Side-chain substitutions in an antibody Fv modelled against a DUF4304 protein

The antibody covered a surface of strands and loops on a DUF4304 domain-containing protein from Chloroflexota. Exposed aromatic side chains lay among basic ones there, beside a stretch rich in acidic residues. All structures and outcomes were computed, so each change in binding described here is a prediction and not a measurement.

Target sequence: MPKPKLTPEVKLQADAIVARFNVEQLRGQSWAHYVTNYRGAHLYLGHQRGGRFWPICRLTYTGDMNRWEFAIYKYSDEAYDPDEWFFTGAEEVDGTIEGAMRAGLKAYPP

Starting Fv: VH: DVQLVESGGGLVQPGGSRKLSCSASGFTLSSYDTHWVRQAPEKGLEWVAYINDYGGRTYYADTVKGRFTISRDDPKNTLFLQMTSLRSEDTAMYYCVRVQVLSPFEIDYFWGQGTTLTVSS VL: DIVMTQATSSVPVTPGESVSISCRSSKSLVREFGFTLLYWFLQRPGQSPQLLIYRLSDRYSGVPDRFSGSGSGTAFTLTISRLEAEDVGVYYCMQILDPPRTFGAGTKLELK

Predicted starting complex, target first:
């Protein structure tokens, strides 16, 4: 089967989800708002602080907006680790972008 | 005080085996990623192996894969490096290293004093 | 494995001068949208290595501001301004982008 693509339409939907989450769940905490970056089939969620992107997690598109694959950024290794599930907030990961964002807030509180 | 104390080095014949120990005090070893790093005069510093803080996930440098095994005895707060099929190029000072992440802005590498392994006929 | 190259093995130095140490990597050390994963360690005579700089330019806690790191994705420089006698030793660059972590061969600073 062909690999799922992160089309401009999927990116727009993902950006809208992130923007809504920031406004609804992180109101008044602009330093904690997520930013998005895209490369290949990956969505990178993190914070923009001091002119630098501070990684939180990476999501991999599977063709389904409710079945994103998740990898936490493990700062001890400075790498995304799709096999690391022993972190505070792992229970929030449910295949959605919102679930990943909740997991990130628990794993790396602002 | 935090300490890492390596032991078990010494002189070994090529093809031999040796088990290095790293005793930790002042902290719980299983709460951190821990590594073995070696330093040879002609090769400088070389990362050898690591074991993660929560599981049995391990990584090895290609130069030692299949010959060295990193392990941990949590009740004894001790890290090990089991070495087999030793070669002269394994001659080095061996350090254990704790990597601690206090926050994304604060990463610490704490090194032991080292133990010397000499592989020579 | 990523090869880290420190072409200069030794530099004679005088306290008070500024000195730069170079390091190159065989591939870019930039994590996707994130940090440049280049670390610097100092090993003083008779001591274990100690962290000086992480993520290209961030000083480890307690490291004086006379130490600064800079560079691009494959070419890196550690600069020591107003060098002090205690700054002598061997300086290693290390990459943490891809396991295993790999080091340069080291650059020794020694008093003239």
């Amino acid at each position: 089967m062909p690999k799922p693509k992160l089309t401009p339409e999927v990116k727009l939907q993902a950006d809208a989800i992130v923007a809504r989450f920031n406004v609804e769940q992180l109101r008044g905490q602009s330093w904690a708002h997520y930013v998005t970056n895209y490369r290949g089939a990956h969505l990178y969620l993190g914070h923009q602080r001091g002119g630098r992107f501070w990684p939180i997690c990476r999501l991999t598109y599977t063709g389904d907006m409710n079945r994103w694959e998740f990898a936490i950024y493990k700062y001890s290794d400075e790498a995304y680790d799709p096999d690391e599930w022993f972190f505070t907030g792992a229970e929030e990961v449910d295949g959605t972008i919102e679930g990943a964002m909740r997991a990130g807030l628990k794993a790396y509180p602002p | 005080d935090v300490q890492l104390v390596e032991s078990g080095g010494g002189l070994v014949q090529p093809g031999g085996s040796r088990k290095l120990s790293c005793s930790a005090s002042g902290f719980t070893l299983s709460s951190y990623d821990t590594h073995w790093v070696r330093q040879a005069p002609e090769k400088g510093l070389e990362w050898v192996a690591y074991i993660n803080d929560y599981g049995g996930r391990t990584y090895y440098a290609d130069t030692v894969k299949g010959r060295f095994t990193i392990s941990r005895d949590d009740p004894k707060n001790t890290l090990f490096l089991q070495m087999t099929s030793l070669r002269s190029e394994d001659t080095a000072m061996y350090y254990c290293v704790r990597v601690q992440v206090l926050s994304p802005f604060e990463i610490d590498y704490f090194w032991g004093q080292g133990t010397t392994l000499t592989v020579s006929s | 494995d990523i090869v880290m190259t420190q072409a200069t093995s030794s530099v004679p130095v005088t306290p008070g001068e500024s000195v730069s140490i170079s390091c190159r990597s065989s591939k870019s050390l930039v994590r996707e949208f994130g940090f440049t994963l280049l670390y610097w360690f100092l090993q003083r005579p008779g001591q274990s290595p100690q962290l000086l700089i992480y993520r290209l330019s961030d000083r480890y806690s307690g490291v004086p501001d006379r130490f600064s790191g800079s560079g691009s994705g494959t070419a890196f420089t550690l600069t020591i301004s107003r060098l002090e006698a205690e700054d002598v030793g061997v300086y290693y660059c290390m990459q943490i982008l891809d396991p295993p972590r790999t080091f340069g061969a080291g650059t020794k600073l020694e008093l003239k």

Antibody residues carry the prefix H: (heavy chain) or L: (light chain), and unprefixed residues belong to the target. Numbering is sequential along each chain. In the starting model, the light chain reached from Asn37 to Ala79, while the heavy chain met Trp54, Tyr108 and the stretch from Lys74 to Phe86. Each step was compared with the baseline, the best design up to that point.

In step 1, L:Phe33Ile in CDR-L1 weakened predicted binding. The phenylalanine had lain against Asn37, Tyr38, Arg39, Tyr44 and Phe53, whereas isoleucine reached only Tyr44 and Phe53. A shorter, branched side chain probably could not cover this broad patch as a flat ring did. A salt bridge appeared between H:Asp53 and Lys74, but the starting design remained the baseline.

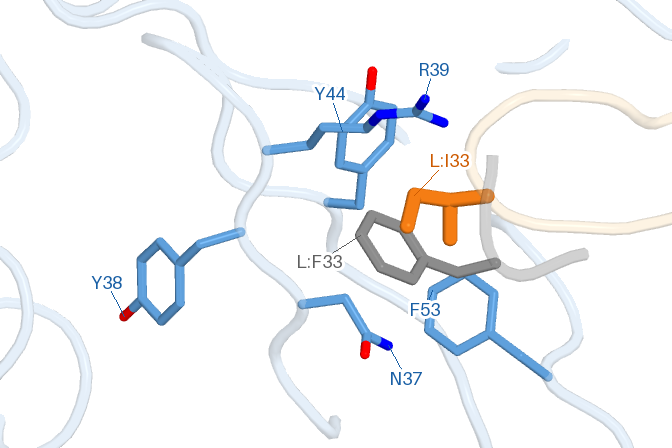
L:Phe33Ile beside Asn37, Tyr38, Arg39, Tyr44 and Phe53, with the old side chain in gray, the new one in orange and target residues in blue. In every panel, a dashed line is a polar contact in that particular model; the discussion ignores those that don't recur across predictions.

Step 2 combined H:Tyr54Arg in CDR-H2 with H:Phe105Tyr in CDR-H3, and the pair was favored by the calculation. The arginine rested against Phe86, as the tyrosine had. At H:105, the ring stayed on Trp54 and now also met Arg49, with which it formed a hydrogen bond. The added hydroxyl may have suited this polar neighbor, and a positive charge at H:54 may have suited the nearby acidic loop. Neither substitution was tested alone, so the gain could not be assigned. Both entered the baseline.

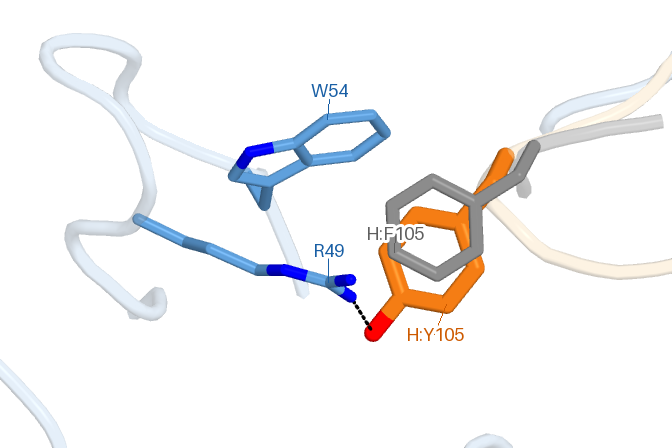
H:Phe105Tyr with Arg49 and Trp54.

L:Phe35Asn, the CDR-L1 substitution of step 3, was predicted to be beneficial. Phenylalanine had contacted Arg52, Trp54, Pro55 and Tyr75. Asparagine covered less surface but stayed against Trp54 and made a hydrogen bond to Arg52, while L:Arg55 gained contact with Trp54. A compact amide seemed a better partner for the charged arginine than a nonpolar ring, and may have left room for L:Arg55. It was carried forward.

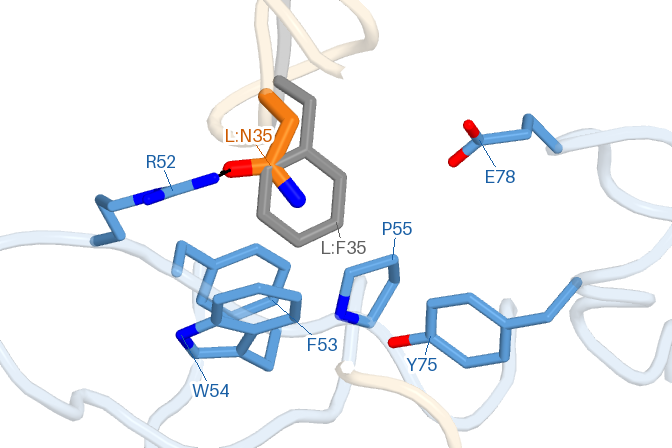
L:Phe35Asn among Arg52, Trp54, Pro55 and Tyr75.

Step 4 introduced L:Arg31Thr in the same loop, and predicted binding was much weaker. The arginine had run along Tyr73 and Ala79 and donated a hydrogen bond to the backbone of Glu78. Threonine, far shorter, made no lasting contact with the target. L:Glu32 also lost Tyr44, and L:Phe33 lost Tyr38 and Arg39, suggesting that the arginine helped hold its neighbors in place. It was retained.

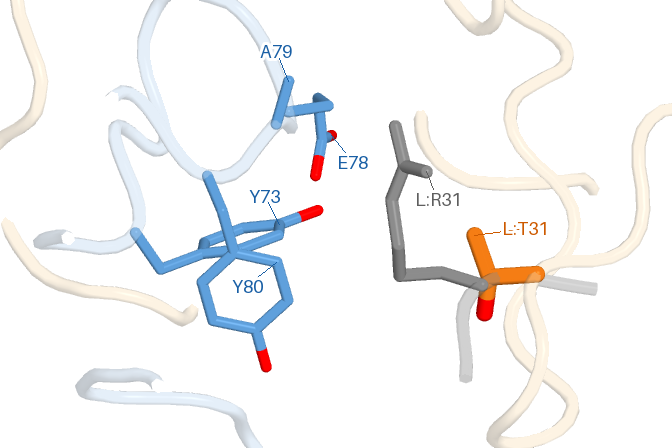
L:Arg31Thr near Tyr73, Glu78 and Ala79.

In step 5, L:Asn35Gly was strongly disfavored by the calculation. With the side chain gone, so were the hydrogen bond to Arg52 and the contact with Trp54. L:Arg31 gained a hydrogen bond to Tyr73 and H:Ile107 reached Tyr75, but L:Arg31 left Ala79 and L:Arg55 no longer packed against Glu78. The benefit in step 3 was therefore unlikely to have come from removing bulk alone, and asparagine stayed.

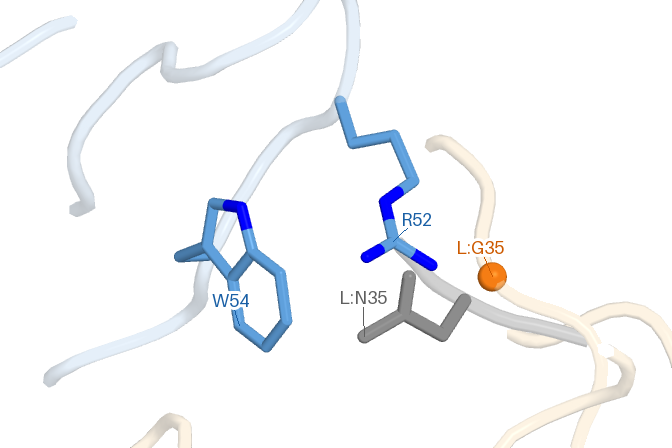
L:Asn35Gly beside Arg52 and Trp54.

L:Glu32Tyr, tested in step 6, was expected to reduce affinity sharply. The CDR-L1 glutamate had rested against Tyr44, and the variant could not be placed on the target with confidence. Added bulk, or the loss of negative charge near Arg39, might have been responsible, but there were no reliable contacts to support either idea. The baseline was unchanged.

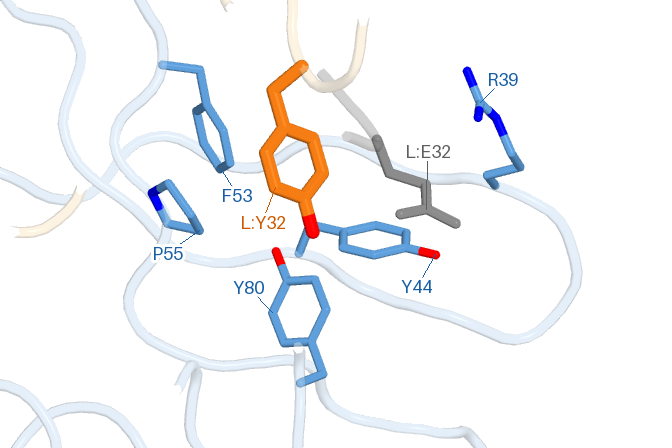
L:Glu32Tyr, overlaid on the earlier design's pose, near Arg39, Tyr44 and Phe53.

Step 7 tested L:Phe33Leu, which was predicted to be deleterious. Leucine kept Asn37, Tyr44 and Phe53 but gave up Tyr38 and Arg39. L:Glu32 exchanged its contact with Tyr44 for a salt bridge to Arg39, and packing loosened between L:Arg31 and Ala79 and between L:Arg55 and Glu78. As with isoleucine, hydrophobic character alone appeared insufficient without the breadth of the ring, so phenylalanine was kept.

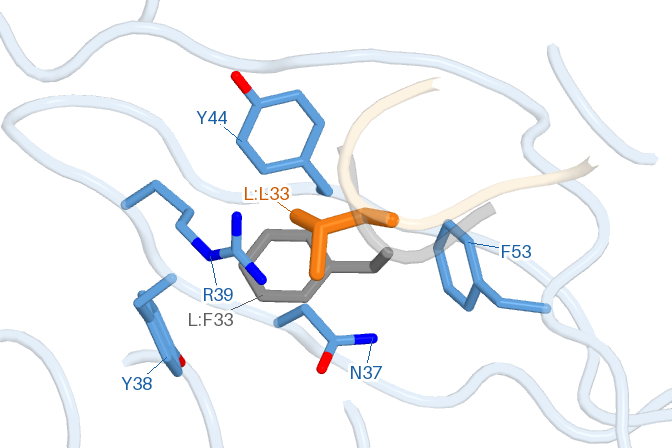
L:Phe33Leu with Asn37, Tyr38, Arg39, Tyr44 and Phe53.

In step 8, L:Arg55Tyr in CDR-L2 was expected to hurt binding. Tyrosine preserved the packing against Trp54, Tyr75 and Glu78, but offered Glu78 a neutral hydrogen bond in place of a salt bridge. Elsewhere, H:Ile107 gained Tyr75 and H:Asp33 lost its salt bridge with Lys74. Because the local packing survived, the missing positive charge was a plausible cause. The substitution was not adopted.

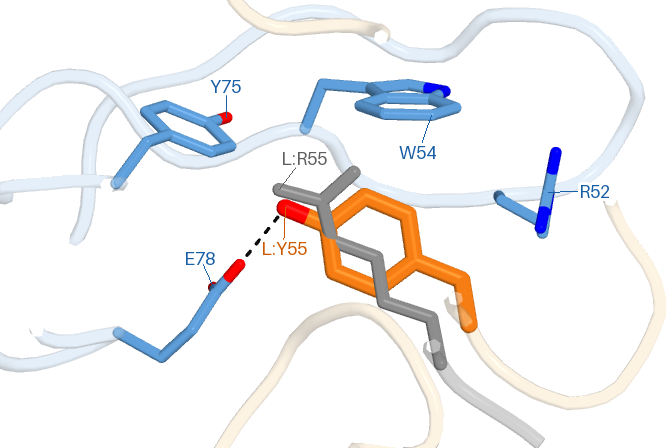
L:Arg55Tyr among Trp54, Tyr75 and Glu78.

Step 9 paired L:Gly34Phe in CDR-L1 with L:Arg55Tyr, and the calculation disfavored the combination heavily. The tyrosine made the same contacts as before. The glycine had only grazed Phe53, and the new ring lay against Gly51 and Arg52. Contacts of L:Arg31 with Ala79, L:Glu32 with Tyr44 and H:Val101 with Ser76 disappeared, and H:Asp33 came close to the like-charged Glu84. Since L:Arg55Tyr alone had cost less, the further penalty probably arose from replacing the glycine, whose small size or flexibility may have let the loop settle. Neither substitution was kept.

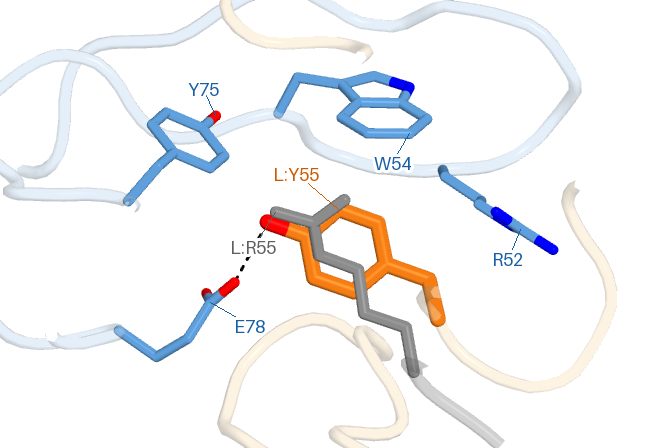
L:Arg55Tyr, from the double variant, with Arg52, Trp54, Tyr75 and Glu78.

With L:Leu37Lys in step 10, predicted binding became far weaker. Like the leucine at this CDR-L1 position, lysine lay against Glu78, and it added a hydrogen bond to Tyr73, though no salt bridge formed. Meanwhile L:Arg31 lost its hold on Tyr73, Ala79 and the Glu78 backbone. The longer side chain seemed to displace the arginine, a poor exchange for the new bond. Leucine remained.

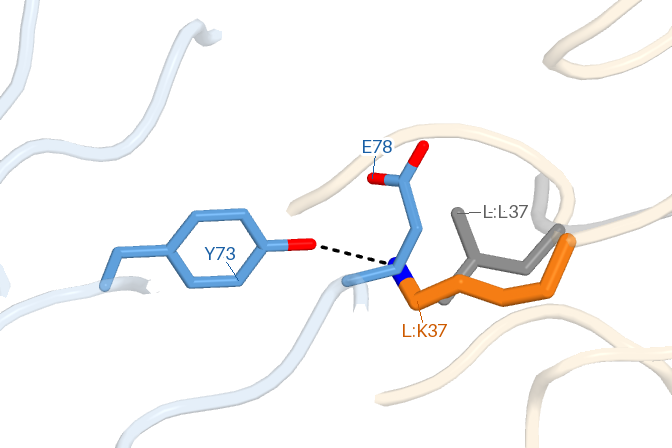
L:Leu37Lys beside Tyr73 and Glu78.

H:Asn52Leu, in CDR-H2, was predicted to be neutral in step 11. Asparagine had only brushed Lys74 and Glu84, and leucine was just as loosely engaged with those residues and with Asp77. The salt bridge between H:Asp33 and Lys74 was lost without evident cost. A nonpolar side chain presumably had little to offer these charged neighbors, and the baseline stood.

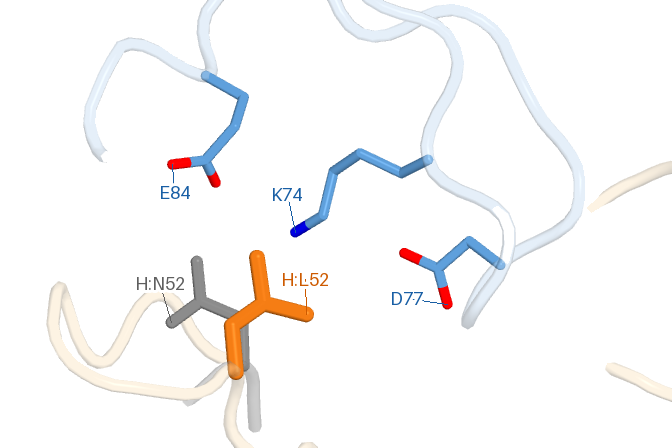
H:Asn52Leu near Lys74, Asp77 and Glu84.

In step 12, L:Asn35Glu was expected to hurt considerably. Despite its negative charge, glutamate formed no salt bridge with Arg52. It lay against Phe53 instead, giving up both the hydrogen bond to Arg52 and the contact with Trp54. L:Arg31, L:Glu32 and L:Phe33 each lost packing, and the heavy chain shifted, with H:Tyr50 reaching Asp77, H:Arg54 bonding to the Asp83 backbone and H:Asp33 nearing Glu84. The site appeared to suit the length and neutrality of asparagine, which was retained.

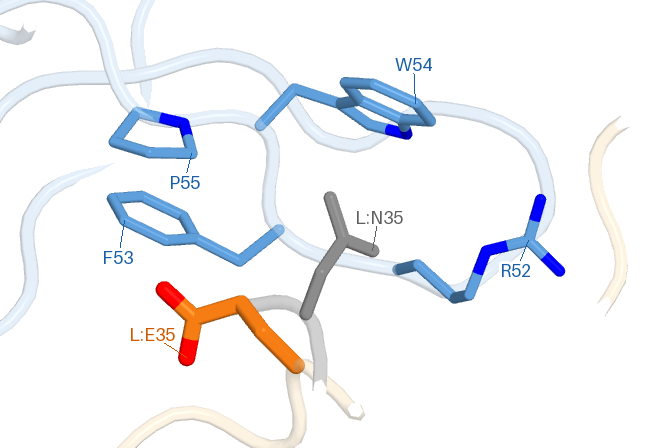
L:Asn35Glu with Arg52, Phe53 and Trp54.

Step 13, L:Arg55Asn, was predicted to be highly deleterious. The modelling gave no trustworthy arrangement of the complex, so the new contacts were unknown. Asparagine lacked both the charge that had paired with Glu78 and the length that had spanned Trp54 and Tyr75. Tyrosine had kept the packing and fared less badly, which suggested that both properties mattered. Arginine stayed in the baseline.

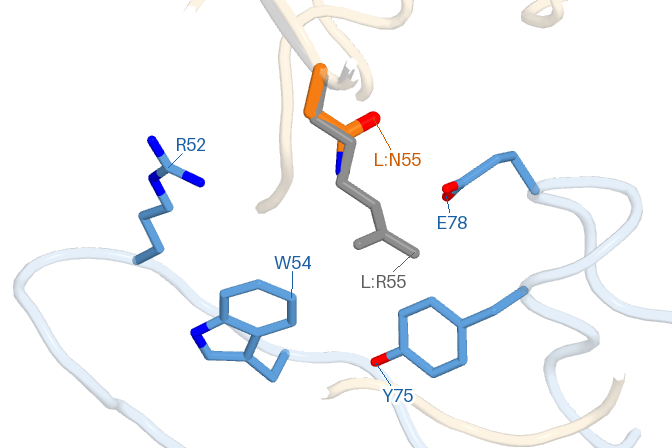
L:Arg55Asn near Trp54, Tyr75 and Glu78.

The conservative CDR-L2 substitution L:Asp58Glu, in step 14, was expected to reduce affinity greatly. Both acids formed a salt bridge with Arg52, so the local contact did not explain the result. However, L:Arg31 lost its packing against Tyr73 and Ala79, and L:Glu32 left Tyr44. Accommodating the extra methylene may have shifted the light chain. Aspartate was kept.

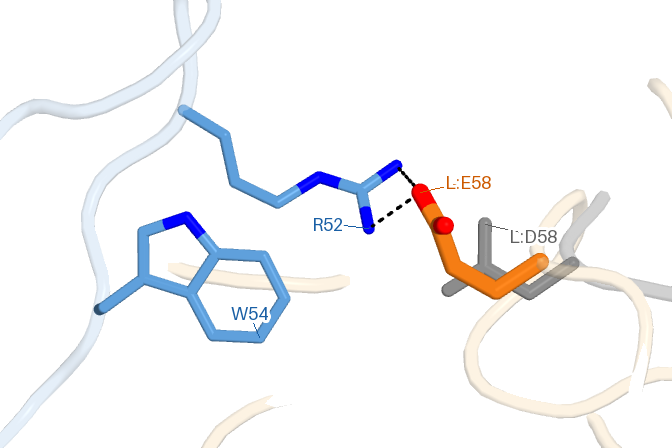
L:Asp58Glu beside Arg52 and Trp54.

In step 15, L:Glu32Pro made predicted binding much weaker. The glutamate had contacted Tyr44, but for the variant no dependable pose emerged. Proline restricts the backbone and could have distorted CDR-L1. It also shared with tyrosine the loss of the negative charge, so the cause remained uncertain. The baseline did not change.

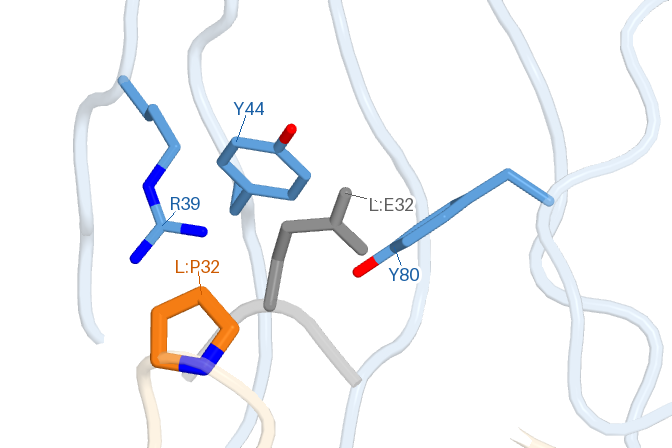
L:Glu32Pro, superposed on the earlier design's pose, near Arg39, Tyr44 and Tyr80.

H:Asn52Lys, made in step 16, was expected to enhance affinity. Where asparagine had made only glancing contact with Lys74 and Glu84, lysine formed a salt bridge with Asp77. The pairing of H:Asp33 with Lys74 was lost, as it had been with leucine, which pointed to the new salt bridge as the source of the gain. The positive charge may also have eased repulsion between H:Asp33 and Asp77. This variant became the baseline.

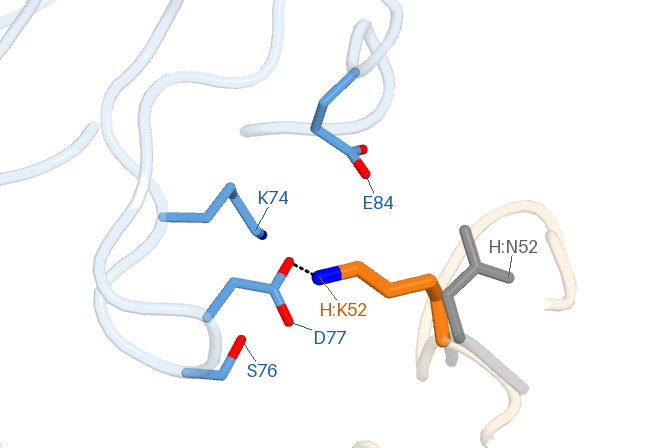
H:Asn52Lys with Lys74, Ser76, Asp77 and Glu84.

Step 17 introduced L:Leu37Tyr, which the calculation strongly disfavored. Tyrosine kept the contact with Glu78 and added a hydrogen bond to Tyr73, but L:Arg31 lost its packing against Tyr73 and Ala79, and L:Asn35 lost Trp54. The pattern resembled that of lysine, suggesting that a longer side chain here, charged or not, competed with L:Arg31. Leucine was retained.

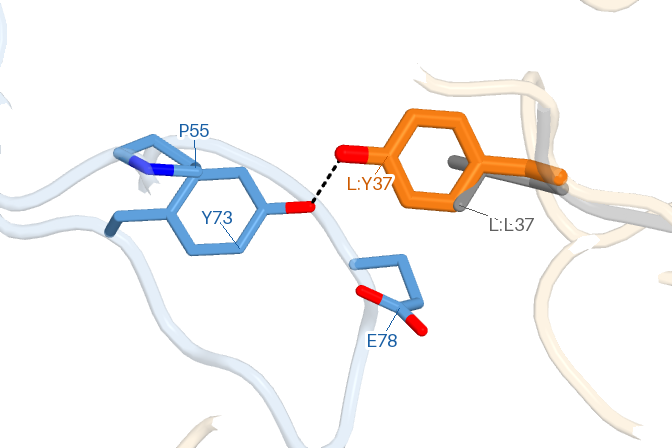
L:Leu37Tyr near Pro55, Tyr73 and Glu78.

The best design overall was that of step 16, carrying H:Asn52Lys, H:Tyr54Arg, H:Phe105Tyr and L:Phe35Asn. Its predicted binding was far stronger than that of the starting design, and its interface was modelled with confidence. In this model, H:Arg54 also bonded to the Phe86 backbone, and the hydrogen bond from H:Tyr105 went to His47.

Final Fv: VH: DVQLVESGGGLVQPGGSRKLSCSASGFTLSSYDTHWVRQAPEKGLEWVAYIKDRGGRTYYADTVKGRFTISRDDPKNTLFLQMTSLRSEDTAMYYCVRVQVLSPYEIDYFWGQGTTLTVSS VL: DIVMTQATSSVPVTPGESVSISCRSSKSLVREFGNTLLYWFLQRPGQSPQLLIYRLSDRYSGVPDRFSGSGSGTAFTLTISRLEAEDVGVYYCMQILDPPRTFGAGTKLELK

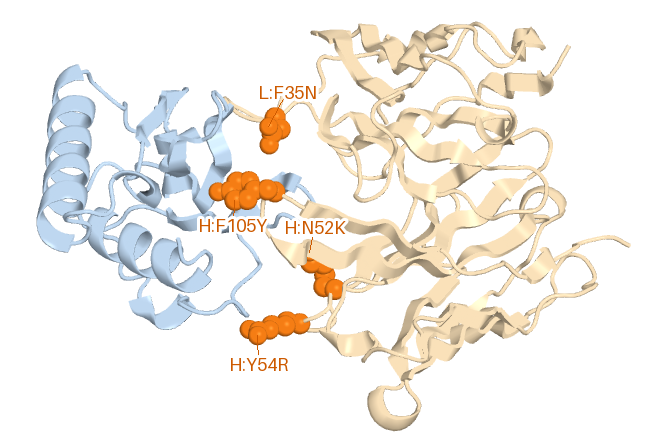
The whole final complex, with the target in pale blue, the antibody in pale orange and side chains that differ from the start as orange spheres.

Overall, the predictions favored long, positive side chains facing the target's acidic stretch: L:Arg31 along Tyr73 and the Glu78 backbone, L:Arg55 between Trp54, Tyr75 and Glu78, and H:Lys52 at Asp77. They favored an aromatic ring at L:33 over the patch around Tyr44 and Phe53, and the short, polar L:Asn35 and L:Asp58 at Arg52. H:Arg54 and H:Tyr105 were supported only as a pair. H:Arg57 at Asp81 and Glu84, the CDR-H3 packing on Tyr75 and Ser76, and L:Tyr39 at Glu78 also contributed contacts but were never varied.

The calculations argued against shortening either light-chain arginine, replacing the L:33 ring with an aliphatic group, putting glycine or glutamate at L:35, lengthening L:Leu37 or L:Asp58, and probably adding bulk at L:Gly34. They also favored keeping L:Glu32, although its replacements gave no reliable structures. A new hydrogen bond or a preserved salt bridge was not enough to maintain predicted binding when the contacts of L:Arg31 and its CDR-L1 neighbors were disturbed.